Mutational analysis of a nanobody against a bacterial GIY-YIG domain protein

The target, a bacterial GIY-YIG domain-containing protein, has the sequence: MNEAILYILYSPLHKAIKIGISDISGRRFASHRTKGWILIKYWHFFERDKARQVESIVLNTLRQRHGHFLDKADMPQNGYTETFDASKITRRALIRMVNKAIKES

The starting binder, a nanobody of 118 residues, has the sequence: QVQLVESGGGLVQAGGSLRLSCAASRSTFSILLMGWYRQAPGKQRELVADIFSGGLTGYADSVKGRFTIARDNAKNTAYLQMNSLKPEDTAVYYCNALFRRPGGLQLWGQGTQVTVSS

Here is the predicted structure of the unmutated complex.
Amino acid sequence: MNEAILYILYSPLHKAIKIGISDISGRRFASHRTKGWILIKYWHFFERDKARQVESIVLNTLRQRHGHFLDKADMPQNGYTETFDASKITRRALIRMVNKAIKES
Amino acid sequence: QVQLVESGGGLVQAGGSLRLSCAASRSTFSILLMGWYRQAPGKQRELVADIFSGGLTGYADSVKGRFTIARDNAKNTAYLQMNSLKPEDTAVYYCNALFRRPGGLQLWGQGTQVTVSS
């Protein structure tokens, strides 16, 4: 059970985009779905540690450029530090960053 | 190439039941997540129910207790049992599948009309 998915979600309510990781049981991904987050893209990894490396590379780049967008009051289910203003970063740009990080990992 | 083939829709009176099926054709990749979204005229497509390969289910609040999703992993098929149907369940229901593939693969079915008359 070392597999994971890395996902990009969009919230129409918050106008926010986020990146995250879930195991293949889907529990963490499911919790975001119940709060209205829409799946944009996912990647399957046979090794969770590689998914974490990719996520870390992308998050470090995004946080240096943008900071996180939502706070705990906006997103009490956790993961708010991994959210970004969708008007400042497009889903395509985020997908390209993930794909680049995969190639470099 | 992989296709999702949907069946089981139709016209039913309120209080009735329907069972939707969605079968994936040949694939070298197993399916992580199968489910249904629905779209009524003038509305955005919304999640109805989904099920991961390990059995974790998710349901929209509007269908909890009335709809049940199940899957047969050997047949790459999911089933949505819809009981106690209401006119507000009227929509086109789209099967969705996420595959266990490194670059990801998400497919949609062609859509199945469900009409619930009062």

The site comprises a helical face of the target (F29, A30, R33, T34), strand residues (I5, L39, K41 to H44) and neighbouring loops (including E3 and D23 to G26). Initially, the binder's CDR3 lies along the strand, while CDR2 meets the helix and adjacent loop. Numbering is sequential along each chain, not by an antibody scheme. All structures are predicted, and each effect comes from comparing computed interfaces rather than from measurement. Each variant is built on, and compared with, the incumbent, the best design so far.

There is reason to expect that L33→W, in CDR1, weakens binding. The leucine only grazes target F29, whereas tryptophan rests against it. Binder F52 gains target A30, but binder L56 loses target G26, suggesting that the bulky indole disturbs CDR2. The mutation is discarded.

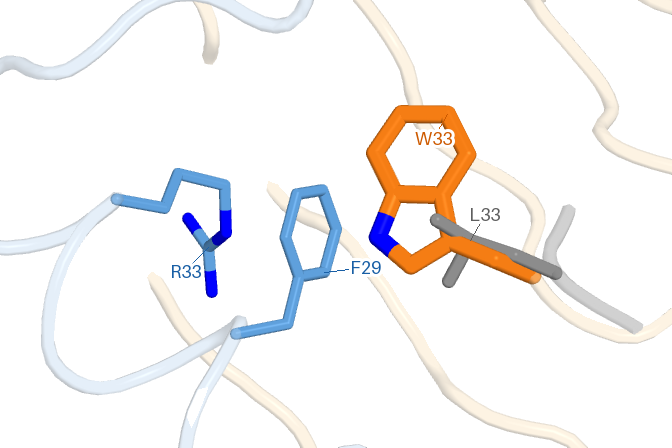
L33→W near target F29 and R33, with the old side chain in gray, the new in orange and target residues in blue. Here and below, any dashes link polar atoms that lie close in one sampled model; the text counts only contacts that most of the models share.

G103→L, in CDR3, may render the binder much less potent at binding than the incumbent. The glycine hydrogen-bonds through its backbone to target K41, while the variant has no reliable pose. A branched, nonpolar side chain may be ill suited to this position, and glycine stays.

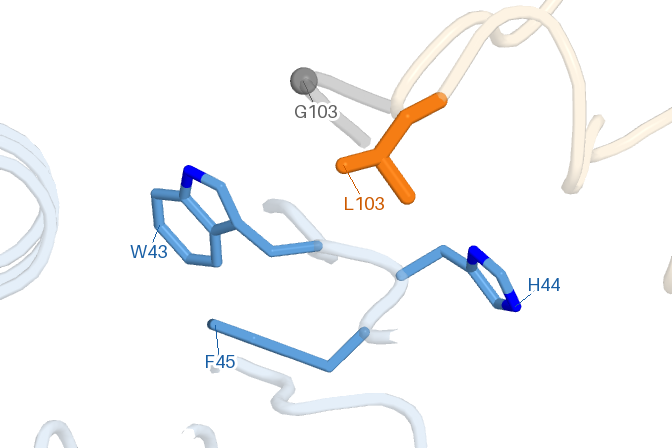
G103→L, laid onto the earlier pose, near target W43, H44 and F45.

In the presence of L32→D, in CDR1, predicted binding appears greatly diminished. Leucine lies against target I24, but with aspartate the binder cannot be placed with confidence. A carboxylate is presumably a poor partner for this hydrophobic surface, and the mutation is rejected.

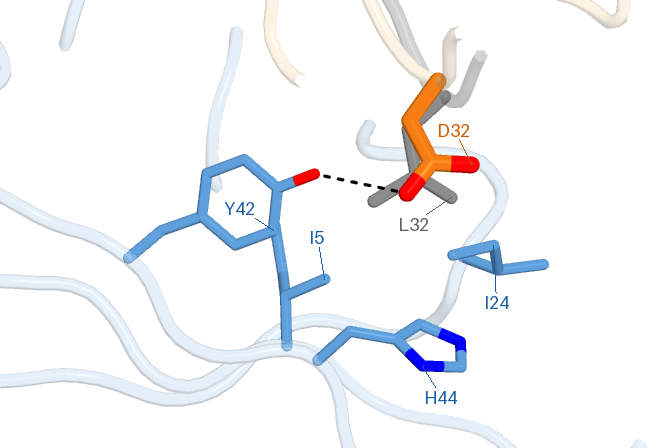
L32→D near target I5, I24, Y42 and H44.

For the L33→Y/L56→R variant, predicted binding probably persists about unchanged. Tyrosine makes fuller contact with target F29, and the CDR2 arginine replaces packing on target G26 with a hydrogen bond to the backbone of target S25. Framework Y37 also bonds to target R33. The mutations could be individually neutral or offset each other, and neither is kept.

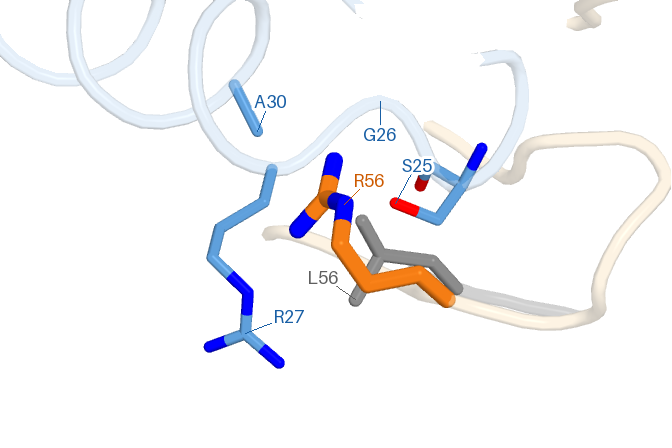
L56→R near target S25, G26, R27 and A30.

The CDR3 variant R101→N/G104→Q is classified as reducing predicted affinity. Both original residues touch the target only lightly. The asparagine makes a backbone hydrogen bond to target H44 and the glutamine leans on target W43, but despite further gains nearby, binder L98 loses target L39. The loop may sit less well on the strand, though neither mutation can be singled out, and both are dropped.

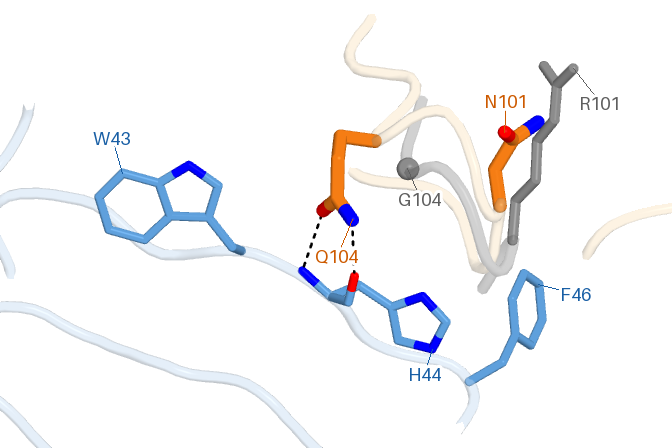
R101→N/G104→Q near target W43, H44 and F46, with the old binder laid onto the new pose.

The computed effect of Q106→I, in CDR3, is a reduction in binding. Glutamine skims target L39, whereas isoleucine packs against target Y42. Binder L33 and Y37 also gain contact with target F29 and R33, respectively. These contacts do not explain the decline, and the incumbent stands.

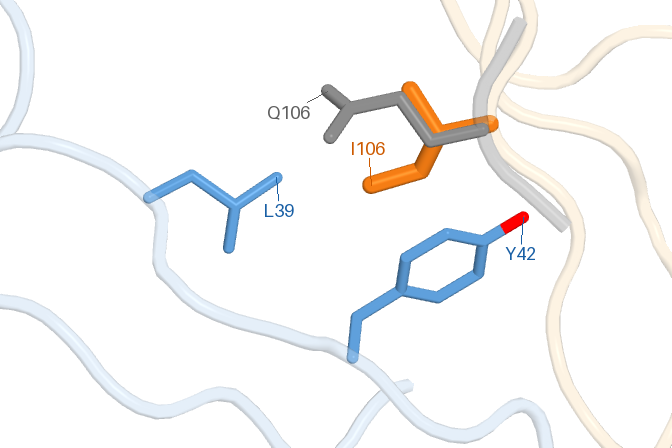
Q106→I near target L39 and Y42.

There is reason to expect that G58→S/G103→D strengthens binding. In CDR2, position 58 moves from marginal contact with target R33 to marginal contact with A30 and T34. Aspartate 103 preserves the backbone hydrogen bond to target K41, and binder L98 gains target F29. Unlike leucine, aspartate could complement the nearby lysine's charge, although the credit cannot be divided between the mutations. This variant becomes the incumbent.

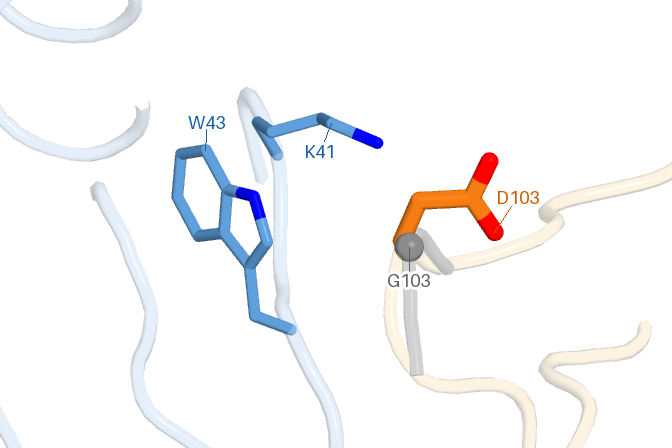
G103→D near target K41 and W43.

R100→Y, in CDR3, may leave the binder far less potent at binding. Arginine forms a salt bridge with target E3 and lies against target H44, while the variant yields no trustworthy pose. Tyrosine could offer packing but no positive charge, which suggests that the ion pair matters. Arginine is retained.

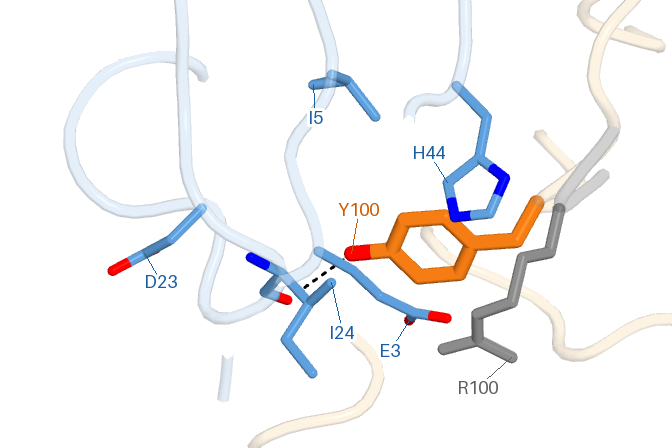
R100→Y near target E3, I5, D23, I24 and H44.

With G104→A, predicted binding appears sharply diminished. Glycine brushes target K41, Y42 and W43, and alanine presses on Y42. Binder P102 gains target F46, but the backbone hydrogen bonds from P102 to target H44 and from D103 to target K41 disappear, as does contact between binder L98 and target F29. Even a methyl group seems to unseat CDR3, consistent with the earlier glutamine variant, so glycine remains.

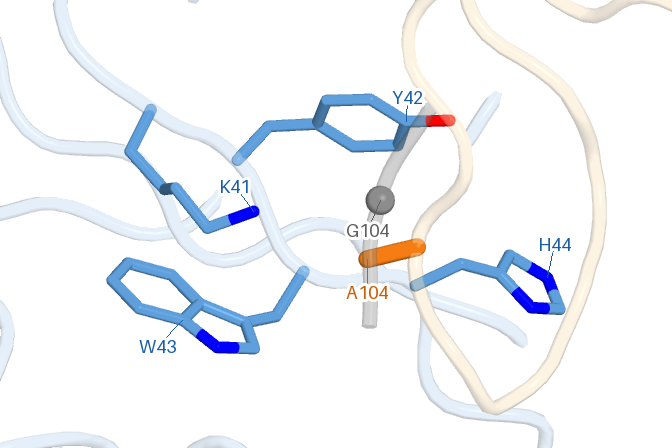
G104→A near target K41, Y42, W43 and H44.

For the L98→M/R100→N variant, predicted binding probably deteriorates severely. In the incumbent, leucine nestles against target F29, L39 and Y42, and arginine pairs with target E3. The variant has no dependable pose. Loss of the charge could suffice, as with tyrosine, so the methionine's effect is unknown. Neither is adopted.

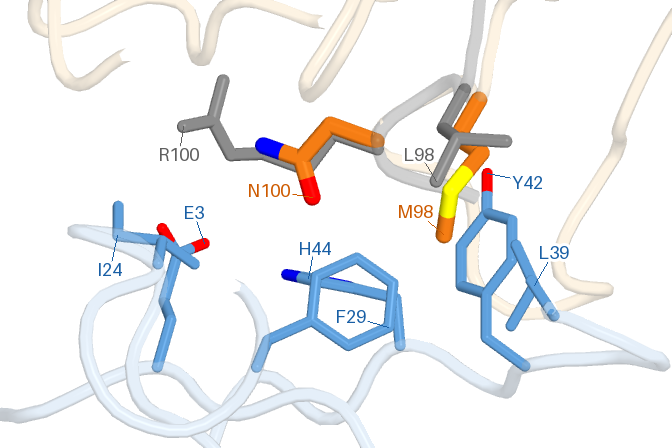
L98→M/R100→N near target E3, I24, F29, L39, Y42 and H44.

L33→F is classified as roughly neutral for predicted affinity. Leucine lightly touches target F29 and R33, while phenylalanine packs against R33, and binder D103 gains a salt bridge with target K41. Position 33 seems to tolerate a single ring better than tryptophan, without profiting from it, and leucine is kept.

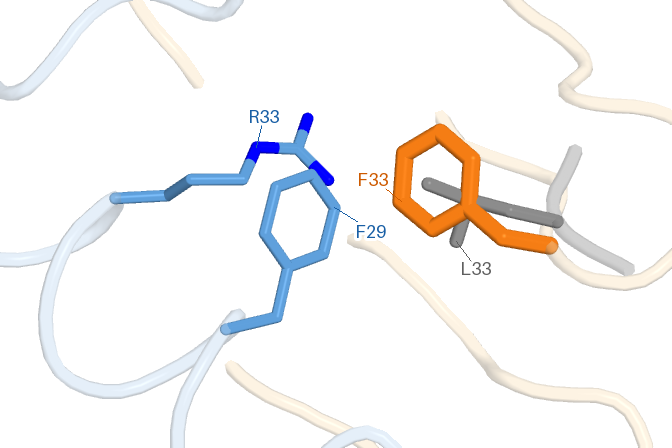
L33→F near target F29 and R33.

The predicted effect of D50→R, in CDR2, is a large reduction in binding. Aspartate forms a salt bridge with target R33, and the variant cannot be reliably positioned. The reversal would bring positive charges together, making repulsion a plausible cause. The mutation is discarded.

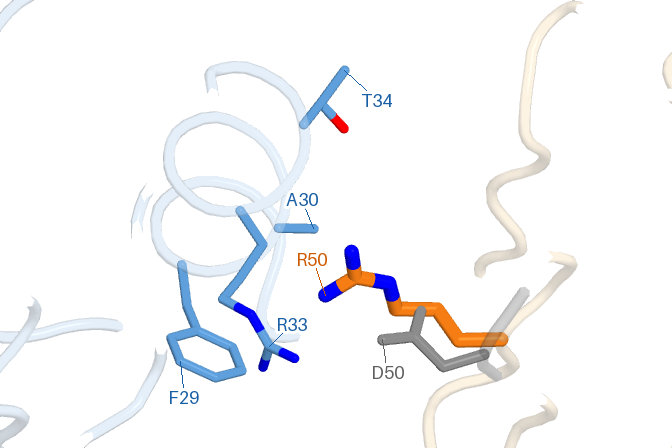
D50→R near target F29, A30, R33 and T34.

There is reason to expect that G54→N, in CDR2, makes binding stronger. Glycine has no consistent contact, whereas asparagine reaches target I24. Binder F52 also gains I24 while losing target F29, and binder L56 leaves target G26. CDR2 apparently benefits from settling around I24, and this variant is the new incumbent.

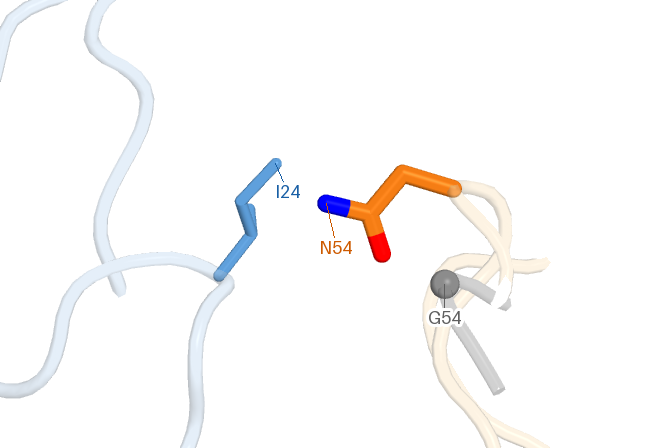
G54→N near target I24.

L98→E may make the binder much less potent at binding. Glutamate abandons the packing on target F29, L39 and Y42 to form a salt bridge with target R33 and a hydrogen bond to the L39 backbone. The pose shifts: binder F52 moves from target I24 to I5 and F29, binder L56 leaves target S25, and binder P102 loses its bond to target H44. New polar contacts seem a poor exchange for a hydrophobic anchor, so leucine stays.

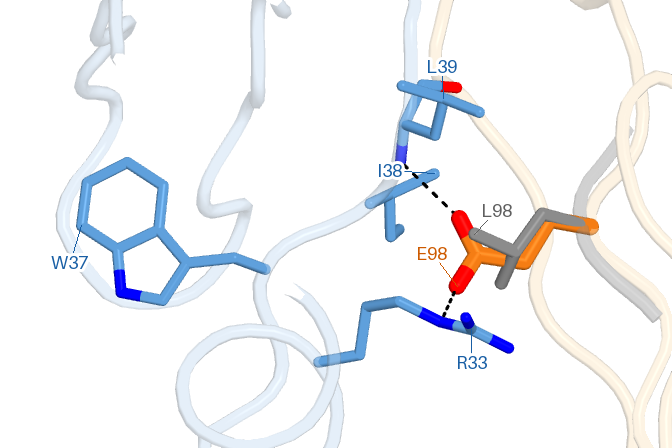
L98→E near target R33, W37, I38 and L39, with the old binder laid onto the new pose.

In the presence of F52→S, in CDR2, predicted binding appears essentially unaffected. Phenylalanine contacts target I24, serine instead contacts target S25, and binder L32 gains target H44. The ring seems dispensable in this setting, but its removal offers no advantage and the incumbent is unchanged.

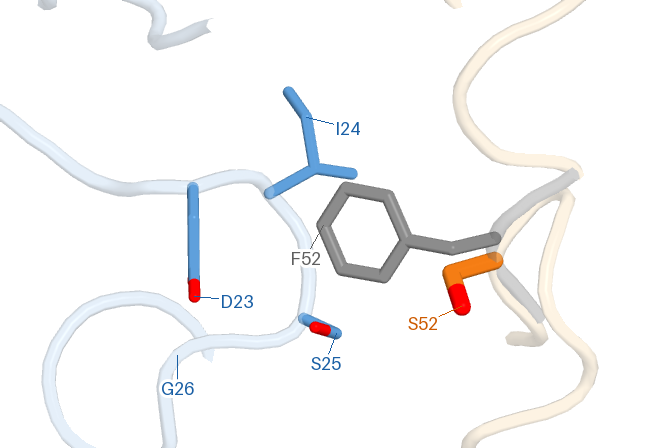
F52→S near target D23, I24, S25 and G26.

For the L32→I variant, predicted binding probably deteriorates. Leucine's contact with target I24 gives way to glancing contacts with target I5, Y42 and H44. Taken with the aspartate result, this suggests that shape matters here as well as hydrophobicity. Leucine is retained.

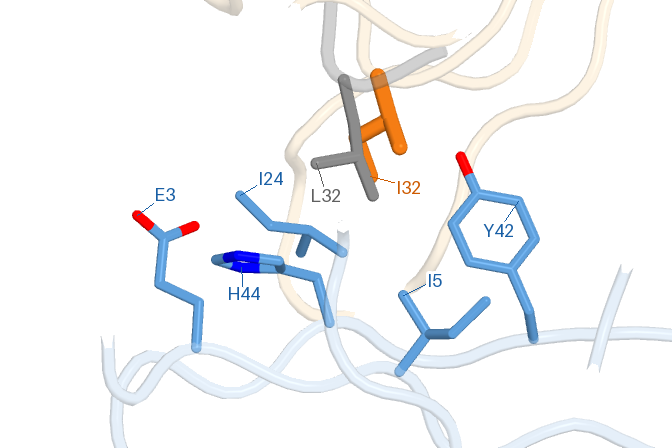
L32→I near target E3, I5, I24, Y42 and H44.

L56→N is classified as enhancing predicted affinity. Leucine rests on target S25, whereas asparagine hydrogen-bonds to the backbone of target I24. A short amide may suit this loop's backbone better than a hydrocarbon does. The earlier arginine also bonded to the loop without a net gain, though in another background and with a second mutation. The asparagine variant becomes the incumbent.

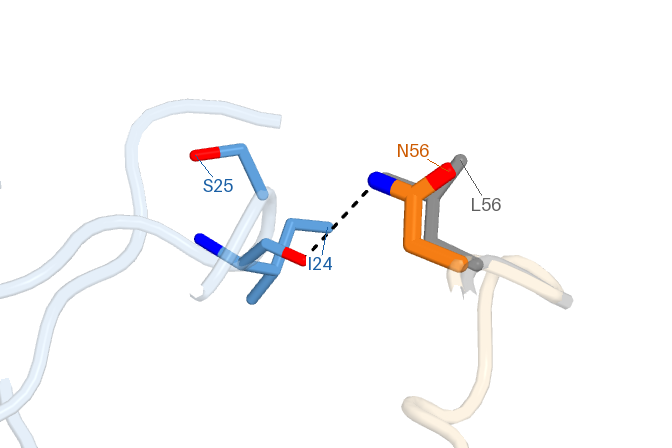
L56→N near target I24 and S25.

The computed effect of G104→W/L105→W is a severe reduction in binding. Glycine 104 lies close along the target strand and L105 makes a backbone hydrogen bond to target Y42, but the variant has no credible pose. Since even alanine is poorly tolerated at 104, crowding there could suffice, leaving the effect at 105 unresolved. Both mutations are rejected.

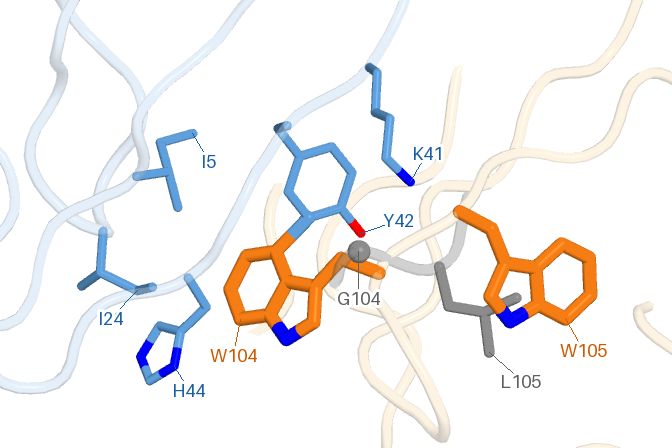
G104→W/L105→W near target I5, I24, K41, Y42 and H44.

There is reason to expect that S58→R weakens binding. Serine makes slight contact with target G26 and A30, while arginine packs against A30. That contact does not account for the loss, although a positive charge near target R27 and R33 could be unfavorable. Serine is kept.

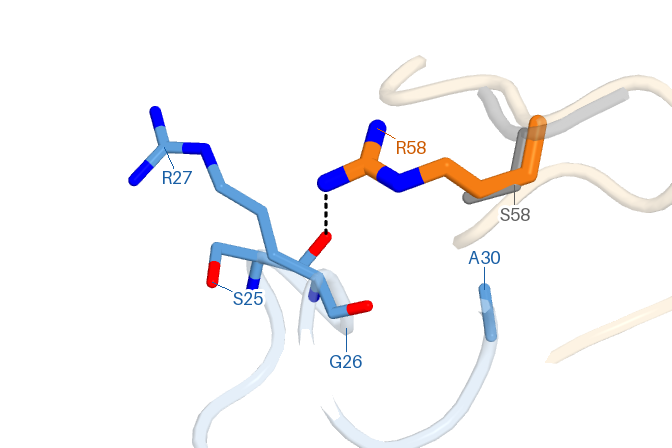
S58→R near target S25, G26, R27 and A30.

The best design overall carries G54→N/L56→N/G58→S/G103→D. Its interface is modelled with confidence, and it is predicted to bind far better than the starting nanobody. Its sequence is: QVQLVESGGGLVQAGGSLRLSCAASRSTFSILLMGWYRQAPGKQRELVADIFSNGNTSYADSVKGRFTIARDNAKNTAYLQMNSLKPEDTAVYYCNALFRRPDGLQLWGQGTQVTVSS

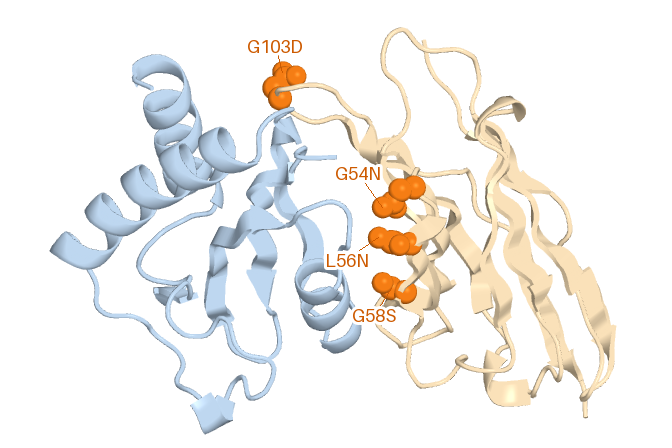
The final complex, with the target in pale blue, the binder in pale orange and side chains that differ from the start as orange spheres.

The predictions favor a binder whose CDR3 lies closely along the target strand, with backbone hydrogen bonds from F99 and L105 to target Y42, from P102 to target H44 and from D103 to target K41. Glycine at binder position 104 appears to permit this fit. Hydrophobic packing is best supplied by leucine at 98, against target F29, L39 and Y42, and by leucine at 32, near target I24. Complementary charges are favored at 100, with arginine facing target E3, and at 50, with aspartate facing target R33, which framework Y37 and L47 also contact. Asparagines at 54 and 56 suit the target's I24 loop, and serine 58 and aspartate 103 are favored as a pair.

The predictions disfavor any side chain tried at binder position 104, acidic residues at 32 or 98, and loss or reversal of the charges at 100 and 50. They also disfavor isoleucine at 32 or 106, tryptophan at 33, arginine at 58 and leucine at 103. Added contact alone is a poor guide on this target, and the modelled gains come from small polar residues that leave the strand pairing and salt bridges intact.